The target was a DUF6968 domain-containing protein from Hyphomicrobiales, and the sequence used may represent a single domain of it. Its binding site spanned a set of strands, a neighbouring helical surface and the adjoining loops.

The target sequence was: MVIGTRILTIRSPDADISVPVRLCAPEYDDGHWICRYTIGWPGEPRDSFGAGVDALQALHLTMQKIGIDLYVCDAHKAGTQMWDKPGDGYGFPIPKNGRDLLIGMDKIFEG

The starting design, a 74-residue minibinder, was: GMTFEEALDKAIENPEELLEAFENSGDGINLYIMLSQQKSNEQYRKAIKAYIKYEKGLSEEIKEKLRKLEDKLA

Backbone model:
């Protein structure tokens, strides 16, 4: 079910908060391949999916959706969300139209 | 940029431009990602069906518009 986990951190004045990002194995459902994921933001967890014509497309698109979700969220805009260190990105692929959002090491890999 | 509903209305009016409509919508970027690697109207329709089925928080009005877009792509 879960095939990968990445732990991000949201820095707060009182304590650092762990934010698990969990990616599930692609599954065939009703004519699509569905790949589910969660982002464990405190108070407002994300539970969503990507879909594709095969398992690989579903996986790839879902990792891109995770990347976008991490870049457009309030914690990113506030500069408090990090994988390794602030400003260094999150190590997920980003679709072409989101590449202008990339920061730090994510810019070097282009997503 | 455009809201999701504005992009959806634009795509319904001009289905051949659906990728451009959602590409430039901040709220529409998740649907854009699902559509962007599809290569036919049939694949777009399948992606939209999955979006309706699995995306949480869609109003019935938005679901009706998404179904209308599917019909336009048939």
């Amino acid at each position: 079910m879960v095939i990968g986990t990445r732990i991000l951190t949201i820095r707060s004045p009182d304590a650092d908060i762990s934010v698990p990002v969990r990616l599930c194995a692609p599954e065939y459902d009703d004519g699509h391949w569905i790949c589910r994921y969660t982002i464990g933001w405190p108070g407002e967890p994300r539970d969503s999916f990507g879909a594709g014509v095969d398992a690989l497309q579903a996986l790839h698109l879902t990792m891109q959706k995770i990347g976008i979700d991490l870049y457009v969220c309030d914690a990113h805009k506030a500069g408090t969300q990090m994988w390794d260190k602030p400003g260094d990105g999150y190590g997920f692929p980003i679709p072409k139209n989101g590449r202008d959002l990339l920061i730090g090491m994510d810019k070097i890999f282009e997503g | 940029g455009m809201t999701f509903e504005e992009a959806l209305d634009k795509a319904i009016e001009n289905p051949e431009e659906l990728l451009e409509a959602f590409e430039n919508s901040g709220d529409g970027i998740n649907l854009y990602i699902m559509l962007s690697q599809q290569k036919s109207n049939e694949q777009y329709r399948k992606a939209i069906k999955a979006y309706i089925k699995y995306e949480k928080g869609l109003s019935e009005e938005i679901k009706e518009k998404l179904r209308k877009l599917e019909d336009k792509l048939a």

All structures and binding effects described here were computed, and none was measured. A script made each candidate by swapping binder residues in the best design so far, termed the template.

The first candidate carried K53→L, which replaced a helix 4 lysine that formed salt bridges with target D29 and D30. According to the model, the swap likely had no effect on binding, and it was not kept. The leucine made no steady contact, although binder E55 gained a hydrogen bond to target S48. The salt bridges may have contributed little, or been compensated.

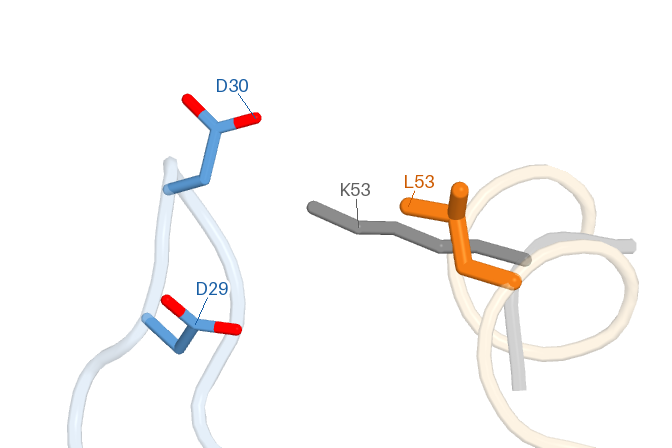
K53→L beside target D29 and D30, with the old side chain in gray, the new one in orange and target residues in blue. Only one of the repeated predictions is pictured each time, with dashes for its possible hydrogen bonds; a bond that most other predictions lack is treated as absent in the text.

Also in helix 4, K46→S replaced a lysine joined to target H32 by a backbone hydrogen bond. Introducing it gave no shift in predicted binding, and the template stood. Serine also hydrogen-bonded to that histidine, suggesting that the long lysine side chain had added little.

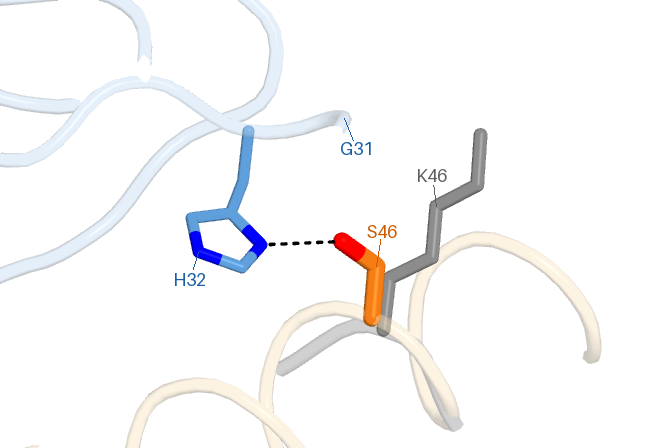
K46→S beside target G31 and H32.

The next candidate combined E23→N, I33→V and K46→W. In helix 2, E23 had contacted target N97; in helix 3, I33 had lain against target L61, Q64, K65, I68 and P95; and K46 had bonded to target H32. Predicted target engagement improved, and this became the template. N23 hydrogen-bonded to target N97, V33 retained target L61 and K65, and binder N30 gained hydrogen bonds to target Y37, K65 and D69, although bonds to target Q57 were lost. W46 covered target H32, A51, G52 and V53 and bonded to the backbone of target G31. This comparison alone could not apportion the credit.

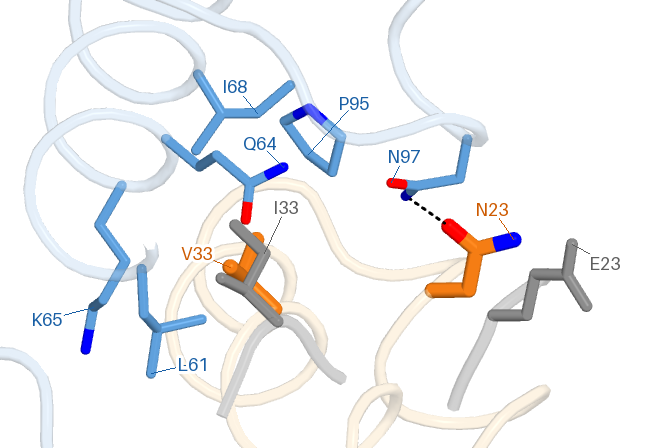
I33→V and E23→N with target L61, Q64, K65, I68, P95 and N97.

W46→S then removed the indole from target H32 and the A51–V53 stretch. The model indicated that this likely diminished binding, so tryptophan stayed. Serine held only a hydrogen bond to target H32, and binder N30 lost two of its new bonds. Since serine had earlier matched lysine, the broad ring probably supplied packing that neither could.

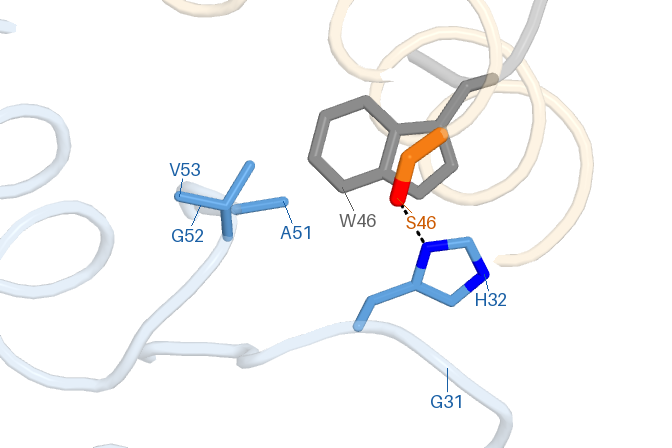
W46→S with target G31, H32, A51, G52 and V53.

In helix 3, I29→R replaced an isoleucine resting on target I68. With it came an improvement in predicted binding, and it was carried forward. The arginine formed a salt bridge with target D100, bonded to the backbone of target N97 and lay against target L101. Its length and charged tip apparently reached polar partners unavailable to isoleucine.

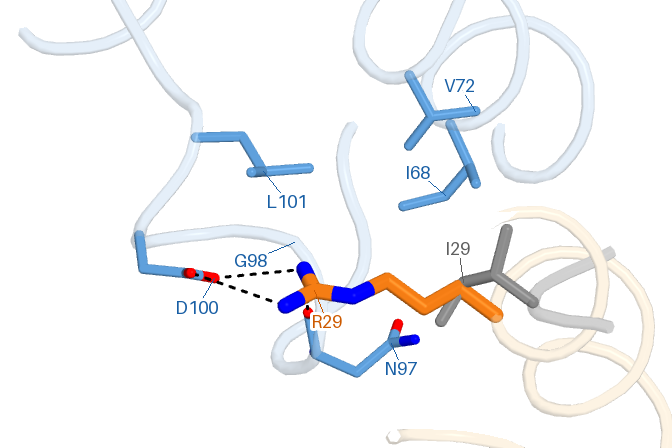
I29→R with target I68, N97, D100 and L101.

K53→Y and K56→Y together replaced lysines paired with target D30 and D47, respectively; K56, in the loop after helix 4, also sat near the like charge of target R36. Modelled engagement fell relative to the template, and both were discarded. Y53 had no steady partner, while Y56 lay against target R36 and D47. Lost charge pairing may have been responsible, but binder W46 also lost contacts, and neither swap was tested alone.

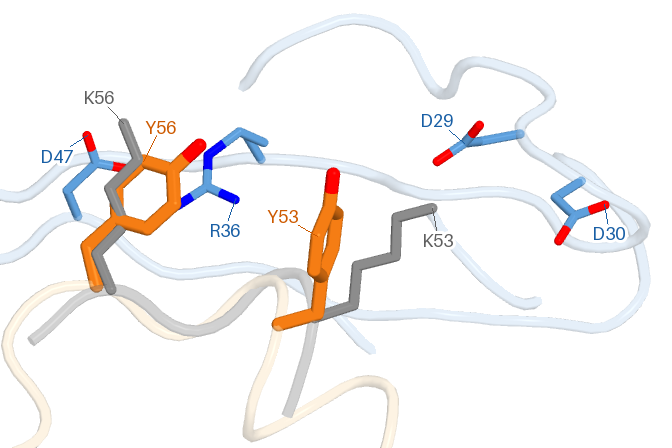
K53→Y and K56→Y with target D29, D30, R36 and D47.

Y32→H exchanged a helix 3 tyrosine that leaned on target N97. By the model's account, it likely enhanced binding, and it entered the template. The histidine kept that packing and added a hydrogen bond to N97, to which binder R29 gained another backbone bond. The smaller ring probably placed a polar atom where the asparagine could use it.

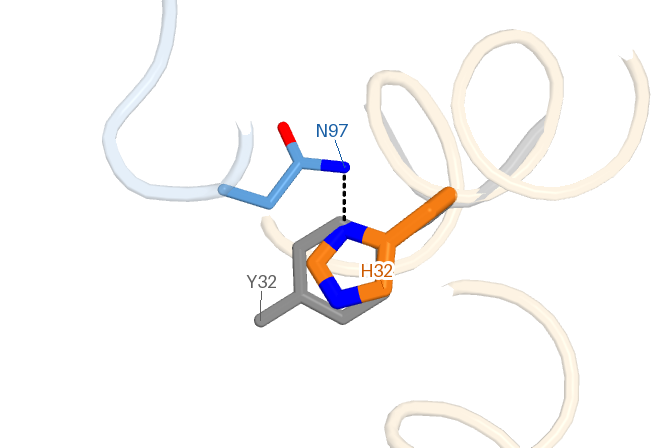
Binder Y32→H beside target N97.

M34→I altered a helix 3 methionine lying across target F49, G50, A51 and K65. The result was a decline in predicted binding, and methionine was retained. Isoleucine kept three of these partners but not A51, perhaps because its shorter, branched side chain could not reach as far along the strand.

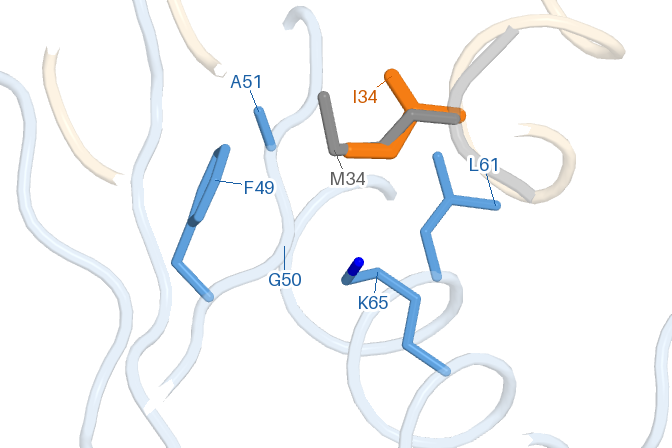
M34→I with target F49, G50, A51, L61 and K65.

N23→S, M34→W and W46→Q were made together, at residues that had respectively bonded to target N97, lain across target F49–A51 and K65, and covered target H32 and A51–V53. Computed engagement was greatly reduced, and the candidate was dropped. The binder could not be placed on the target with confidence, leaving no contacts to interpret. Lost packing at position 46 and crowding at 34 were plausible but unseparated causes.

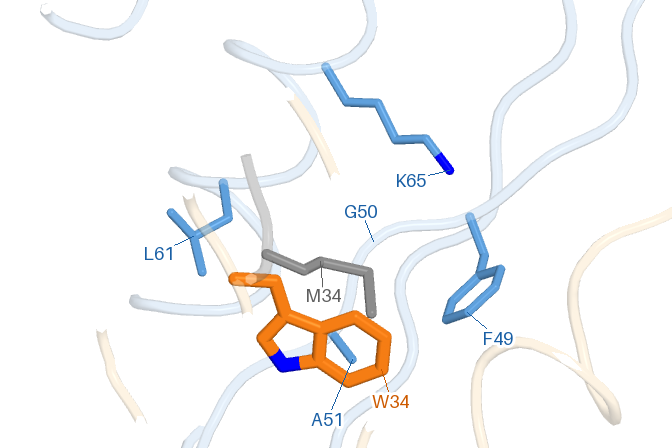
M34→W with target F49, G50, A51, L61 and K65.

R29→N shortened the residue that engaged target N97, D100 and L101. The model suggested that binding likely weakened, and arginine stayed. Asparagine only grazed target I68 and N97, implying that polarity without reach or positive charge was insufficient here.

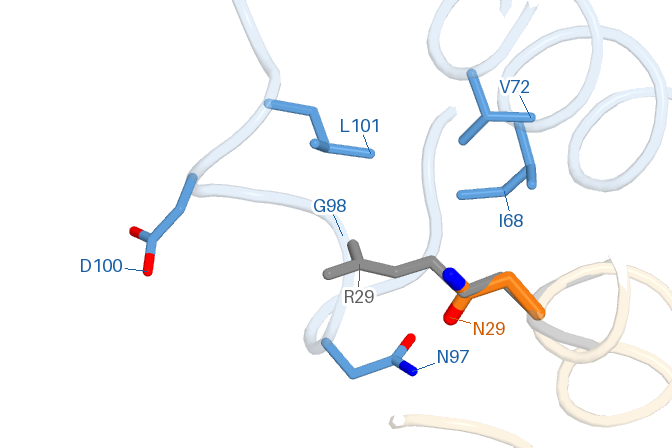
R29→N with target I68, N97, D100 and L101.

M34→E put an acid in place of the methionine against target F49, G50, A51 and K65. Its introduction improved predicted binding, and it was adopted. Glutamate still lay against target G50, A51 and K65, and it hydrogen-bonded to the A51 backbone. Unlike isoleucine, it seemingly preserved methionine's reach, while the nearby lysine could offset its charge.

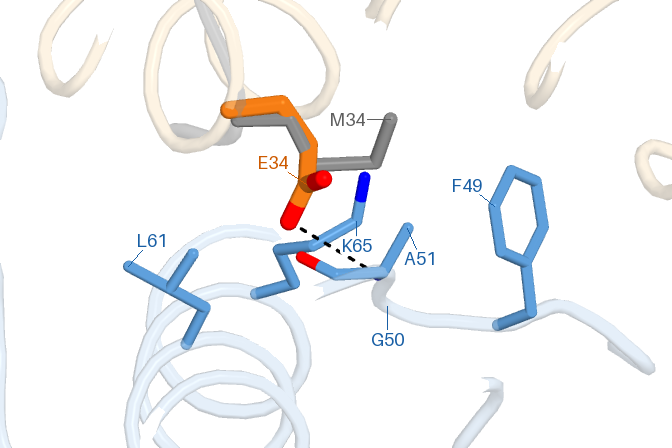
M34→E with target F49, G50, A51, L61 and K65.

V33→Q replaced a valine then nestled among target L61, K65 and P95. Predicted engagement dropped far below that of the template, which was kept. Glutamine hydrogen-bonded to target Q64 but no longer touched target K65, and binder N30 lost a bond to that lysine. A longer, polar side chain probably fitted this largely nonpolar spot poorly, despite the new bond.

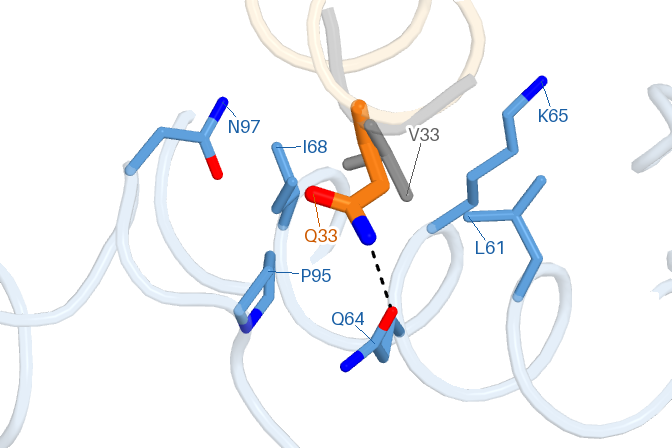
V33→Q with target L61, Q64, K65 and P95.

Another candidate combined G26→A, N41→K and Y51→E. G26, in helix 3, had brushed target V72; in helix 4, N41 had no steady contact and Y51 had rested on target F49. In the model, the set likely left binding unchanged, and it was not kept. A26 settled against target V72, K41 found no steady partner and E51 scarcely reached target F49. The neutral result could have concealed opposing effects.

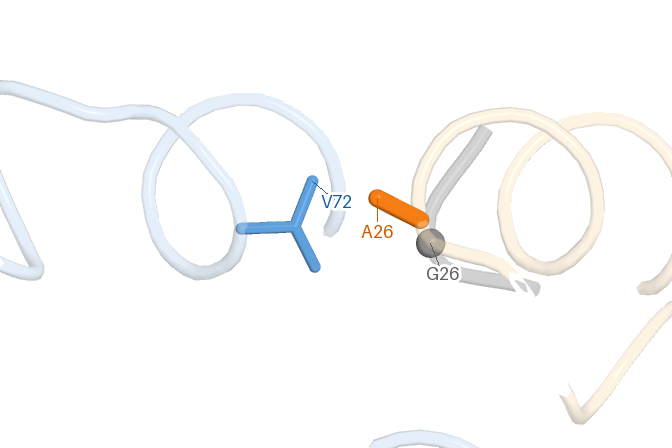
G26→A beside target V72.

N41→K and Y51→E were then made alone, again replacing the unpartnered asparagine and the tyrosine on target F49. The pair brought an improvement in predicted binding and joined the template. K41 still lacked steady contact and E51 only skimmed F49, while binder K56 gained packing against target R36. These contacts did not readily explain the gain, nor could either swap be credited separately. Comparison with the preceding candidate suggested that G26→A had cancelled the benefit.

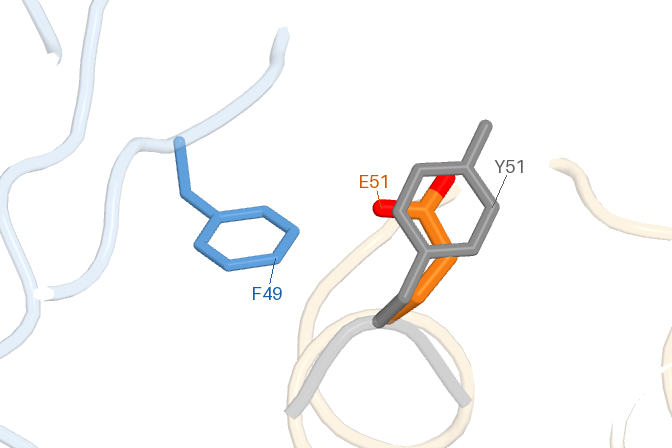
Y51→E beside target F49.

E51→D removed one methylene from the glutamate at the fringe of target F49. Modelled engagement was sharply reduced, and glutamate stayed. Aspartate touched F49 just as lightly, so the contacts offered no explanation. Its lower helix propensity was one possible cause.

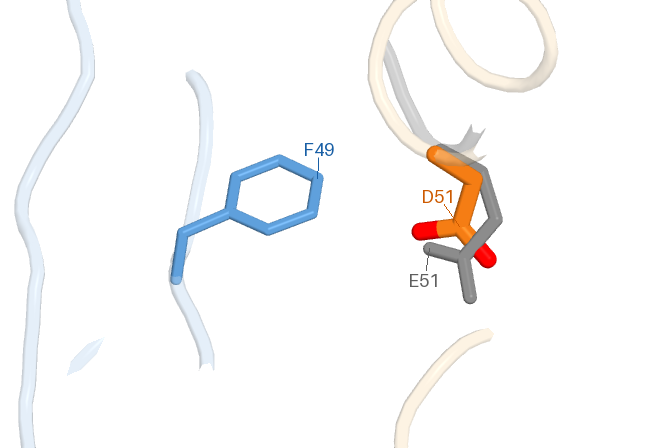
E51→D beside target F49.

Y54→T replaced a helix 4 tyrosine that lay against target D29, H32, I34 and F49 and hydrogen-bonded to target D29 and, through its backbone, R36. The model indicated a likely large loss of binding, and the swap was rejected. Threonine retained only target F49. Tyrosine presumably mattered because its ring spanned the strands while its hydroxyl reached the aspartate.

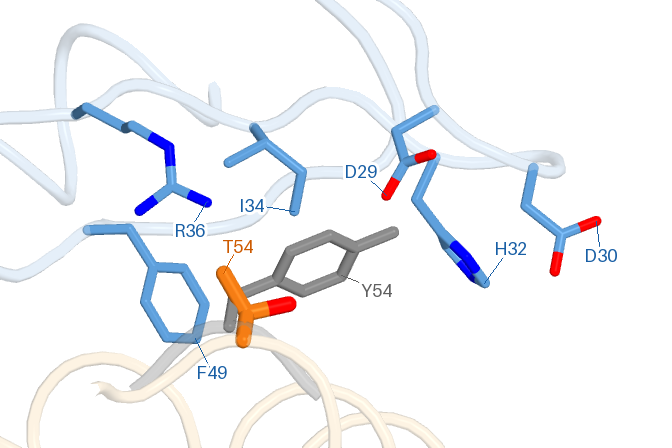
Y54→T with target D29, H32, I34, R36 and F49.

E34→H, A50→S and E51→D came together. E34 had bonded to the backbone of target A51 and by now formed a salt bridge with target K65; A50, in helix 4, had touched target H32 and F49; and E51 had grazed F49. What followed was a steep decline in predicted binding, and the template stood. H34 kept the backbone bond and packed more widely but lacked the salt bridge, S50 lost target H32, and D51 rested on target F49. Because E51→D alone had been very costly, the other two swaps could not be judged.

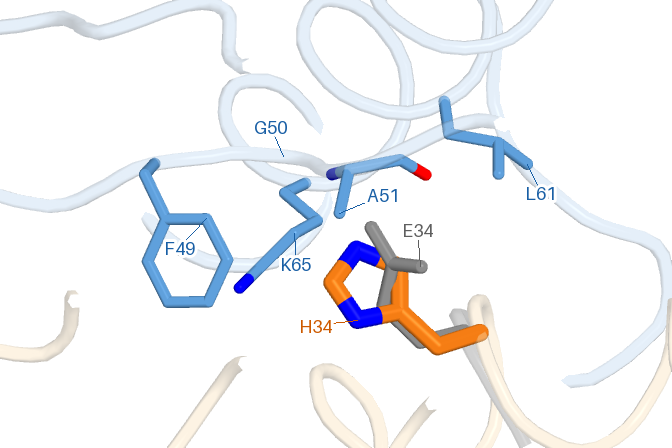
E34→H with target F49, G50, A51, L61 and K65.

Q37→G removed a helix 3 side chain lying on target L61. Computed engagement was much lower than the template's, and glutamine was kept. Glycine made no steady contact, and its flexibility may also have destabilized the helix.

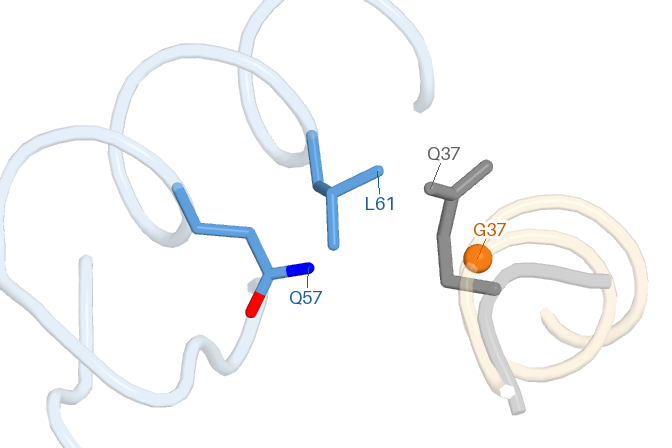
Q37→G with target Q57 and L61.

W46→K restored the original lysine in place of the tryptophan that engaged target G31, H32 and A51–V53. According to the model, this likely diminished binding greatly, and it was not adopted. Lysine still contacted target G31 and H32 but left A51–V53 uncovered, supporting the inference that tryptophan's value lay in its broad packing.

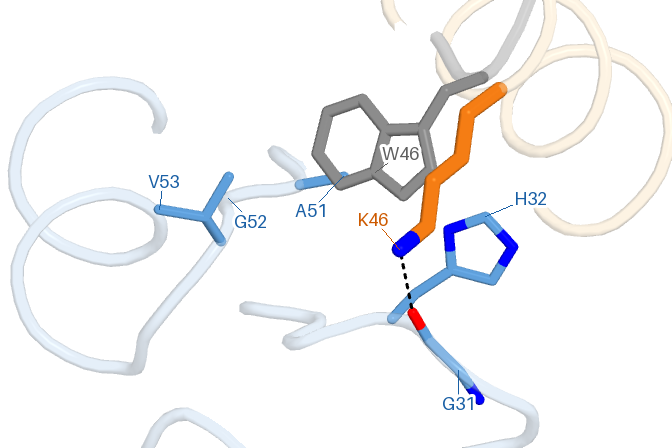
W46→K with target G31, H32, A51, G52 and V53.

The best design overall thus carried E23→N, I29→R, Y32→H, I33→V, M34→E, N41→K, K46→W and Y51→E. Its predicted binding was far better than that of the starting design, and its interface was modelled with confidence.

Its sequence was: GMTFEEALDKAIENPEELLEAFNNSGDGRNLHVELSQQKSKEQYRWAIKAEIKYEKGLSEEIKEKLRKLEDKLA

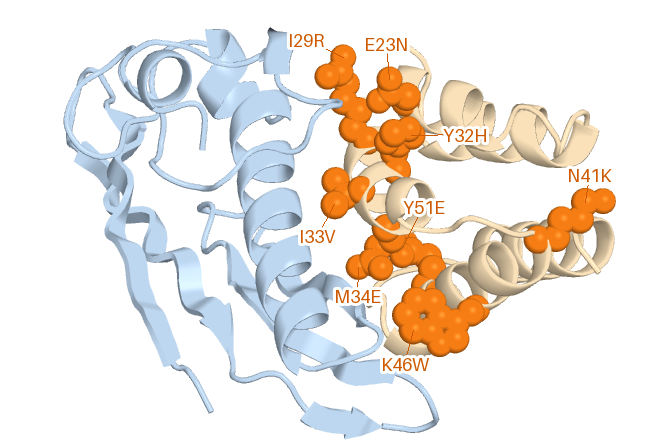
The final complex, with the target in pale blue, the binder in pale orange and side chains that differ from the start as orange spheres.

Taken together, the predictions favored a binder that covered the target's strands with two aromatic residues from helix 4: tryptophan at 46, over target H32 and A51–V53, and tyrosine at 54, between target D29 and F49. In helix 3 they favored a long cation at 29 to reach target D100, a hydrogen-bonding ring at 32 for target N97, a compact nonpolar residue at 33 and glutamine at 37 against target L61, and glutamate at 34 between the target's A51 backbone and K65. Binder N30 bonded to target Y37, K65 and D69 but was never varied. Glutamate at 51 and lysine at 41 were favored as a pair, for unclear reasons.

The predictions disfavored smaller residues at binder positions 46 and 54, asparagine at 29, glutamine at 33, isoleucine at 34, glycine at 37 and aspartate at 51. Binder K53 could be exchanged for leucine without apparent cost, but replacing both K53 and K56 with tyrosine, opposite the target's aspartates, lowered predicted binding.